# Design review: a minibinder against a GNAT family acetyltransferase

The target was a GNAT family N-acetyltransferase from Alphaproteobacteria, possibly a single domain of the full protein.

Target sequence: MTSALTFRLPTPDDAELLLTWRRLPEIAEQSFSEVPDDIDRQRAWIDRSNARTDYVHRIIQVDGIDVGYGSVTITQVDWKIGTIGVYMGDRRGRTGIGALNFAPMLNHCFHTLGLRKLVNQVFSSNDRVLKGQTMLGYRHVGVLREHAVKNGEVKDVHLFEMLAADWAAVRHRFGIFYDMDGRMVGDV

Starting minibinder, 66 residues: MDLLKEVEKLKDSPDSDQKLIKLLDEKYEKGEIDKEAYEFAKKYVEDFGFEDFLFALKYFKPFSLN

A model of the two together, with the target as the first chain:
Amino acid sequence: MTSALTFRLPTPDDAELLLTWRRLPEIAEQSFSEVPDDIDRQRAWIDRSNARTDYVHRIIQVDGIDVGYGSVTITQVDWKIGTIGVYMGDRRGRTGIGALNFAPMLNHCFHTLGLRKLVNQVFSSNDRVLKGQTMLGYRHVGVLREHAVKNGEVKDVHLFEMLAADWAAVRHRFGIFYDMDGRMVGDV
Amino acid sequence: MDLLKEVEKLKDSPDSDQKLIKLLDEKYEKGEIDKEAYEFAKKYVEDFGFEDFLFALKYFKPFSLN
Repeated sequence: MTSALTFRLPTPDDAELLLTWRRLPEIAEQSFSEVPDDIDRQRAWIDRSNARTDYVHRIIQVDGIDVGYGSVTITQVDWKIGTIGVYMGDRRGRTGIGALNFAPMLNHCFHTLGLRKLVNQVFSSNDRVLKGQTMLGYRHVGVLREHAVKNGEVKDVHLFEMLAADWAAVRHRFGIFYDMDGRMVGDV
Repeated sequence: MDLLKEVEKLKDSPDSDQKLIKLLDEKYEKGEIDKEAYEFAKKYVEDFGFEDFLFALKYFKPFSLN
């Protein structure tokens, strides 16, 4: 009955955990944004994020252990288009979960939030996420050449998209039919 | 034999990824899994490795495997 993969809402008490994860070199290198080492700003950011209606975020748990962070941003409310961001801070989550953490998030996007489409950007250097995008049913749209500048280095950005029908065609392969709140969604 | 039990026997093998792929190849050749399930499972192992596949198999019934 109890799933090994669960999600919980962040509170301001999680600010240190999330800041620590975001500043890990392996996570920071693959992130599109920079996060200052400022715990009070992180606390405020969590409070603001929890109040948003266009942003959903969770701490990802494996067997009750906090291992990562996932978010959905509704980037175009009227068009019902969003994007997913994930980082795995605990090495145990990176070696034991694979692409599974995306399944409840995709269920949440397409069934709970009713989004029509997801669009993701991934640095060319982020090999694991690049491989995972097509397995999850994303279409590779192309490469935005020399699109980003990070730490003085120019980076290519891969662009992926997914329609609700693309996820519907593959989601049974993952065997996960609940959203980020643990609610069963869609026909099974 | 139950696929989970067969896969668990490969745990801690130094070439467990390769042995798992071989096991999947054998099941496909015997007609125990269809082509789509086989290709998806094989790609999962290739992209994420043995431990991720074992975790998925243990806690969920992924990949439409019997």

The site comprised the target's G96–L100 segment, a helix bearing R128, K131 and M135, the stretch around R173 and F174, and an edge formed by A4, L5 and V62. The binder met it with helix 3, helix 4 and its C-terminal loop. All structures and effects on binding described here are computed predictions, plausible but unmeasured.

Each candidate was made from, and compared with, the best design up to that point, called the reference.

## The two helices and the terminal loop

D52M/F60W, both in helix 4, scored far below the starting design. Binder D52 had formed a salt bridge with target R128 and a hydrogen bond to the G96 backbone, while binder F60 had rested against the target's hydrophobic L5, L100 and I176. The candidate could not be placed reliably, and neither mutation could be singled out.

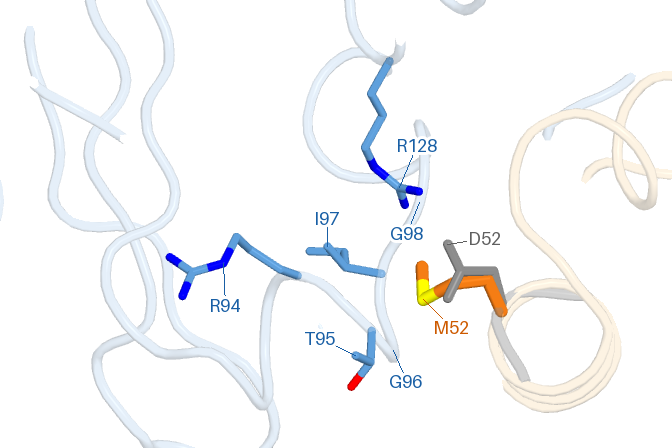
D52M overlaid on the earlier pose, with the old side chain gray, the new one orange and target residues, including G96 and R128, blue. The close-ups each come from a single predicted structure, whose polar contacts are dashed; the discussion ignores those that don't recur across predictions.

E36Q, in helix 3, left predicted binding about the same. The glutamate had made a salt bridge with target R173, which the neutral glutamine only grazed, so this charge pair apparently contributed little. E36 was retained.

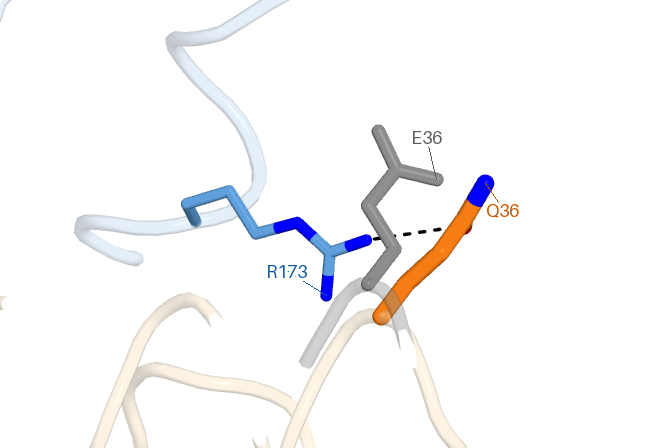
E36Q beside target R173.

F63Y, in the terminal loop, scored level with the reference and was not adopted. A backbone hydrogen bond to target R173 gave way to packing against H172, and binder P62 lost contact with target F174. The gains and losses may have balanced.

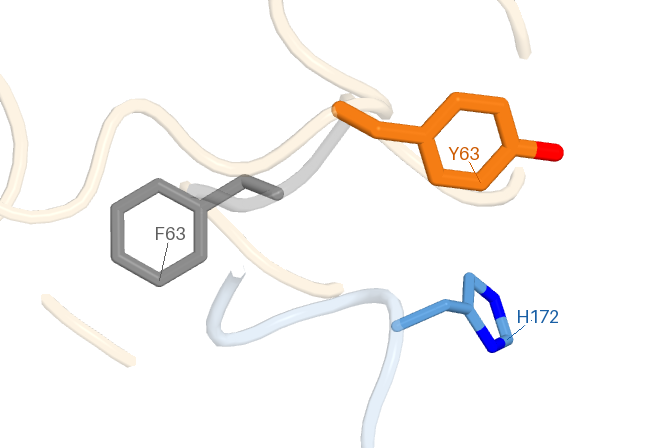
F63Y near target H172, with the old binder overlaid on the new pose.

## The middle of helix 3 and its neighbor, helix 4

K43W was predicted to improve binding and became the reference. The lysine in helix 3 had lain against target M135, whereas tryptophan covered G132 as well. Glycine leaves a helix surface open, which plausibly suited a broad, flat ring. Binder Y44 also left M135 to pack against target G98 and hydrogen-bond to the I97 and A99 backbones. These gains seemingly outweighed the lost packing of binder D47 on target K131 and of binder F48 on M135.

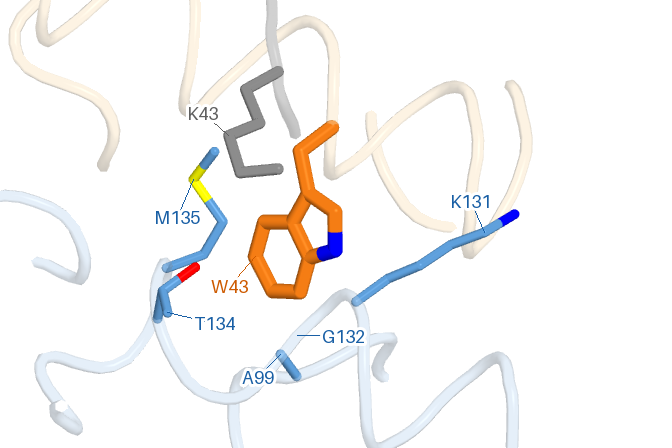
K43W among target A99, K131, G132, T134 and M135.

E51Q/Y59L, in helix 4, was a far poorer predicted binder than the K43W reference. Binder E51 had made no stable target contact, and Y59 had only brushed target A4. The candidate had no dependable pose, and the old contacts did not explain the drop.

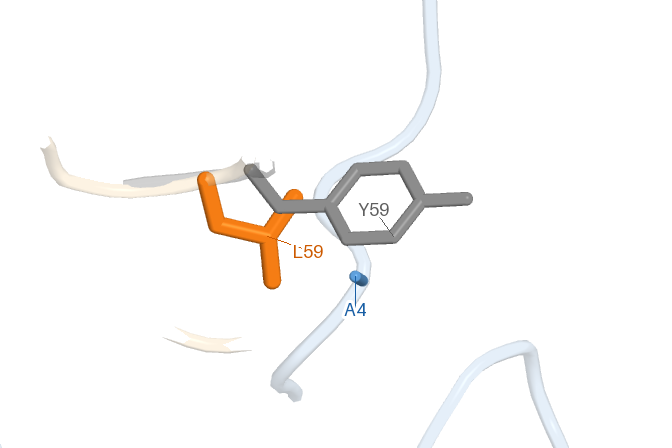
Y59L near target A4, with the candidate overlaid on the earlier pose.

D47Y, in helix 3, was predicted to impair binding. The aspartate had only skimmed target R128 and K131; tyrosine packed against both and made a backbone hydrogen bond to R128. Losing a negative charge near these basic residues may have offset the added packing.

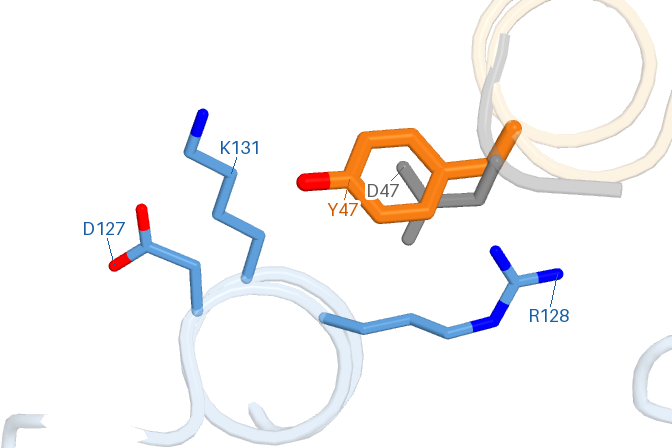
D47Y beside target D127, R128 and K131.

W43R was predicted to bind far more weakly. Arginine stayed against target M135 and hydrogen-bonded to T134, but no longer covered G132. Binder Y44 returned to M135 and gave up its hold on target I97–A99. Because lysine had produced a similar arrangement, tryptophan probably helped both through its own packing and by positioning Y44.

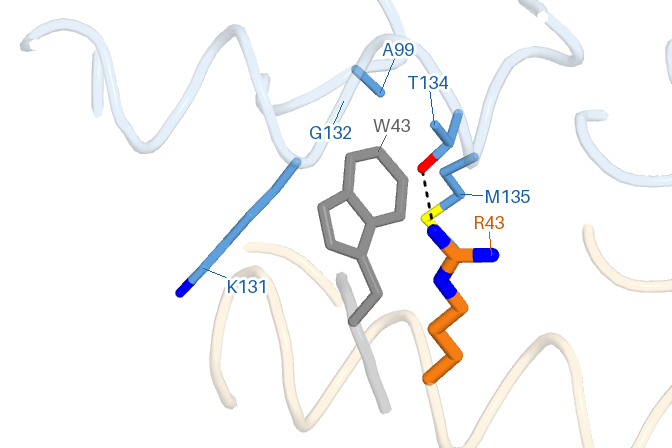
W43R among target K131, G132, T134 and M135.

## Helix 4 and the contacts on either side

Y59L/P62A scored above the reference, and both mutations were carried forward with K43W. Their direct contacts hardly changed: leucine in helix 4 still grazed target A4, and alanine in the loop still lay against target F174. Binder S64 gained a hydrogen bond to the target H172 backbone, while binder E36, F55 and F60 lost packing against R173, V62 and L5, respectively. Removing proline may have let the loop settle differently, but neither mutation was tested alone.

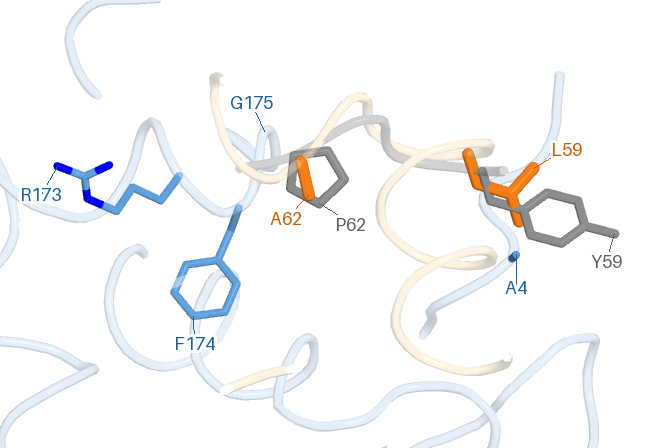
P62A and Y59L with target A4, R173, F174 and G175.

D47Y, tried on this new reference, made no appreciable difference to predicted binding and was not kept. The aspartate's backbone hydrogen bond to target R128 was exchanged for packing on R128 and K131, and binder F55 regained target V62. Again, more packing at position 47 brought no evident advantage.

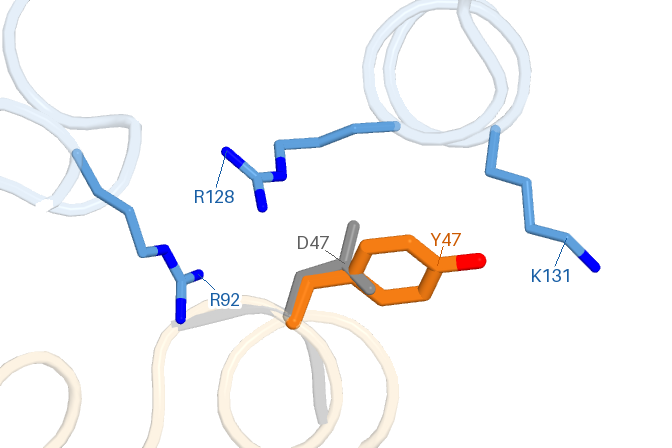
D47Y near target R92, R128 and K131.

F55M/K58R, in helix 4, scored far below the reference. Binder F55 had covered target G96 and L100, whereas methionine met I97; neither residue at position 58 engaged the target consistently. Helix 3 contacts shifted too: W43 lost target G132, and binder D34 replaced E36 in the salt bridge to target R173. This wider rearrangement may have caused the loss, which could not be assigned to either mutation.

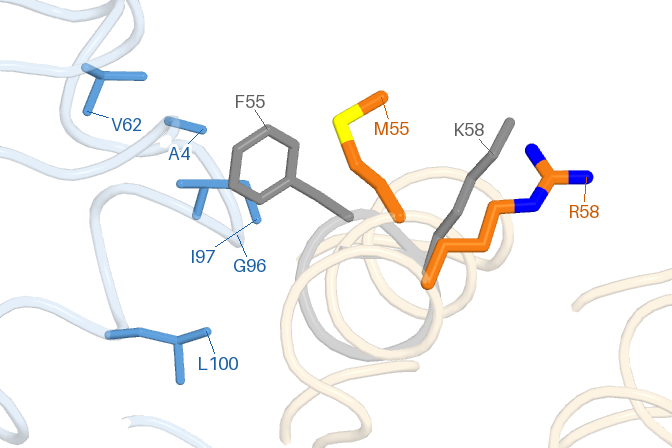
F55M and K58R with target V62, G96, I97 and L100.

F60S was a poorer predicted binder. Serine gave up the ring's packing against target L100 and I176 and instead hydrogen-bonded to the F174 backbone. Binder F55 picked up target S3, V62 and I97, but these gains apparently did not replace the lost hydrophobic contact.

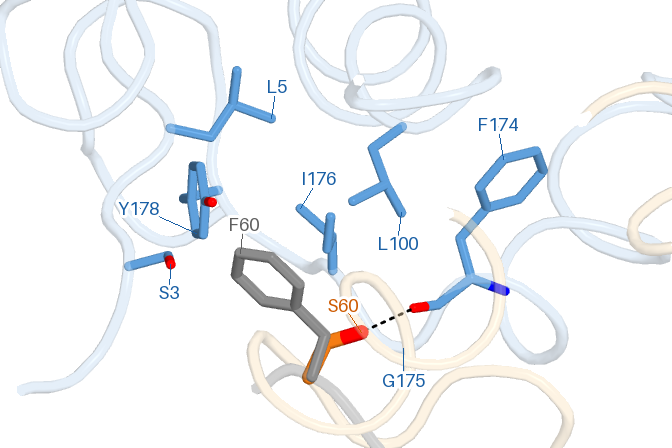
F60S among target L5, L100, F174 and I176.

## The binder's acidic residues

E51Q alone was predicted to impair binding severely, although neither side chain held a target contact. Elsewhere, binder D34 took over the R173 salt bridge from E36, W43 lost target K131, and binder D52 gained a hydrogen bond to the target G96 backbone. These shifts offered no clear mechanism. The result did make E51Q the likelier cause of the earlier E51Q/Y59L drop.

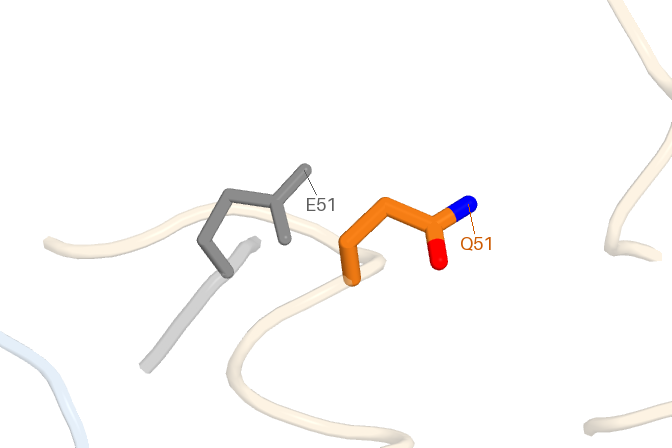
E51Q, with no target residue close enough to be drawn.

D47Y/D52E was predicted to bind much more weakly than the reference. Tyrosine packed against and hydrogen-bonded to target R128. Binder D52 had touched target G96 and G98 and bonded to the G98 backbone, while the longer glutamate engaged only G96. Binder Y44 also lost G98, so uncovering that glycine may have been costly.

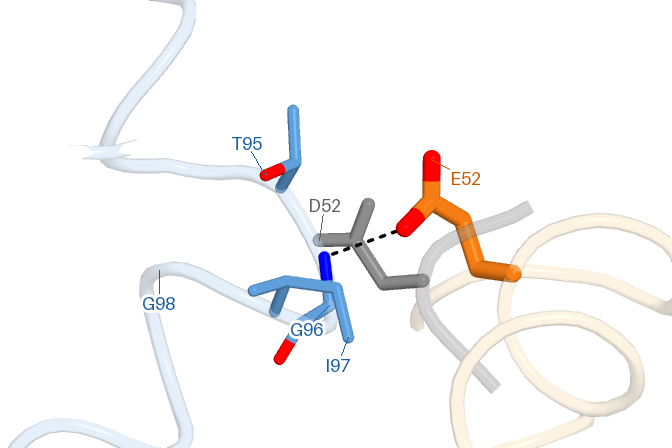
D52E, from the D47Y/D52E candidate, beside target T95, G96, I97 and G98.

D52E alone scored about even with the reference, which kept D52. The hydrogen bond again moved from target G98 to G96, but packing against both glycines survived. D47Y and D52E were thus each tolerated on this reference, and the large penalty arose only in combination.

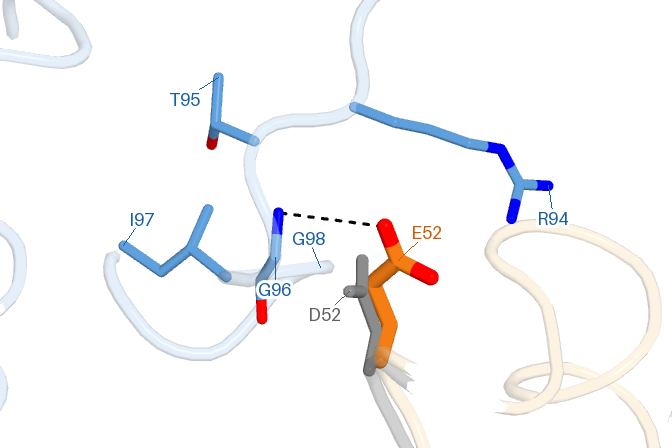
D52E alongside target R94, T95, G96, I97 and G98.

## Aromatic side chains around target A99 and L100

F60I was a much poorer predicted binder. Isoleucine kept target I176 but left L100 for F174 and G175, and binder A62 lost its contact with F174. Hydrophobicity alone was evidently insufficient; the shorter, branched side chain may have missed L100 and disturbed the neighboring loop.

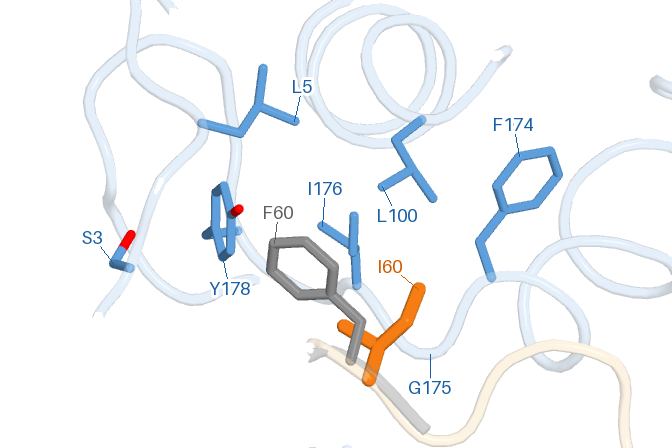
F60I among target L100, F174, G175 and I176.

F55M/F60S left predicted binding essentially unchanged and was not adopted. Methionine only brushed target V62, G96 and I97, but serine now preserved packing on L100 and I176 while bonding to the F174 backbone. Binder Y44 gained a hydrogen bond to the target L100 backbone, and S64 lost its bond to target H172. F55M therefore appeared to offset the cost of F60S, perhaps by letting helix 4 sit differently.

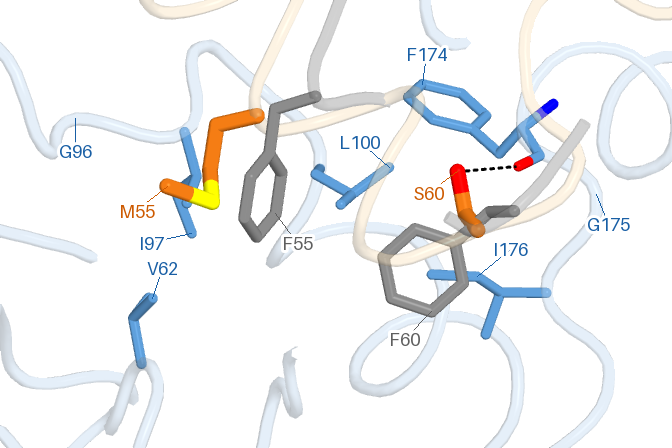
F60S and F55M with target V62, G96, L100, F174 and I176.

Y44I/D47Y, in helix 3, scored far below the reference and yielded no reliable pose. Binder Y44 had hydrogen-bonded to the target I97 and A99 backbones, and isoleucine lacks both its reach and its hydroxyl. Since D47Y alone had been neutral on this reference, Y44I was the likelier cause, though a combined effect remained possible.

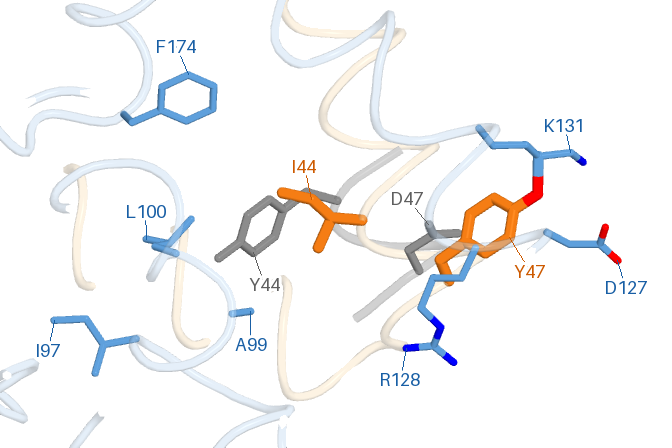
Y44I and D47Y with target I97, A99, R128 and K131.

## The whole interface

The best design carried K43W/Y59L/P62A. It was predicted to bind far more tightly than the start, with a confidently modelled interface.

Final sequence: MDLLKEVEKLKDSPDSDQKLIKLLDEKYEKGEIDKEAYEFAKWYVEDFGFEDFLFALKLFKAFSLN

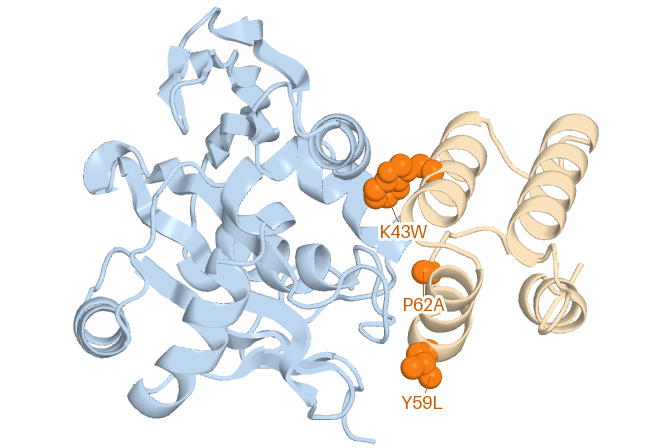
The final complex, with the target pale blue, the binder pale orange and the K43W, Y59L and P62A side chains as orange spheres.

On binder helix 3, the predictions favored a broad aromatic at position 43, against target K131, G132 and M135, beside a tyrosine at 44 that could bond to the target's I97–A99 backbone. On helix 4, they favored an acidic residue at 52 lying against target G96 and G98, and coverage of target L100 and I176 from position 60. Phenylalanine supplied that coverage, and serine matched it only alongside M55. Leucine at 59 and alanine at 62 were favored as a pair, with the terminal loop following target H172–F174. Binder F40, F48 and A56 added hydrophobic packing but were never varied, while the E36 salt bridge seemed dispensable in the starting design.

The predictions argued against basic side chains at 43, isoleucine or a lone serine substitution at 60, and glutamine at 51, even though that position made no direct contact. Tyrosine at 47 never helped, and combining it with the otherwise tolerated D52E was costly. D52M/F60W, F55M/K58R and Y44I/D47Y were also strongly disfavored as pairs.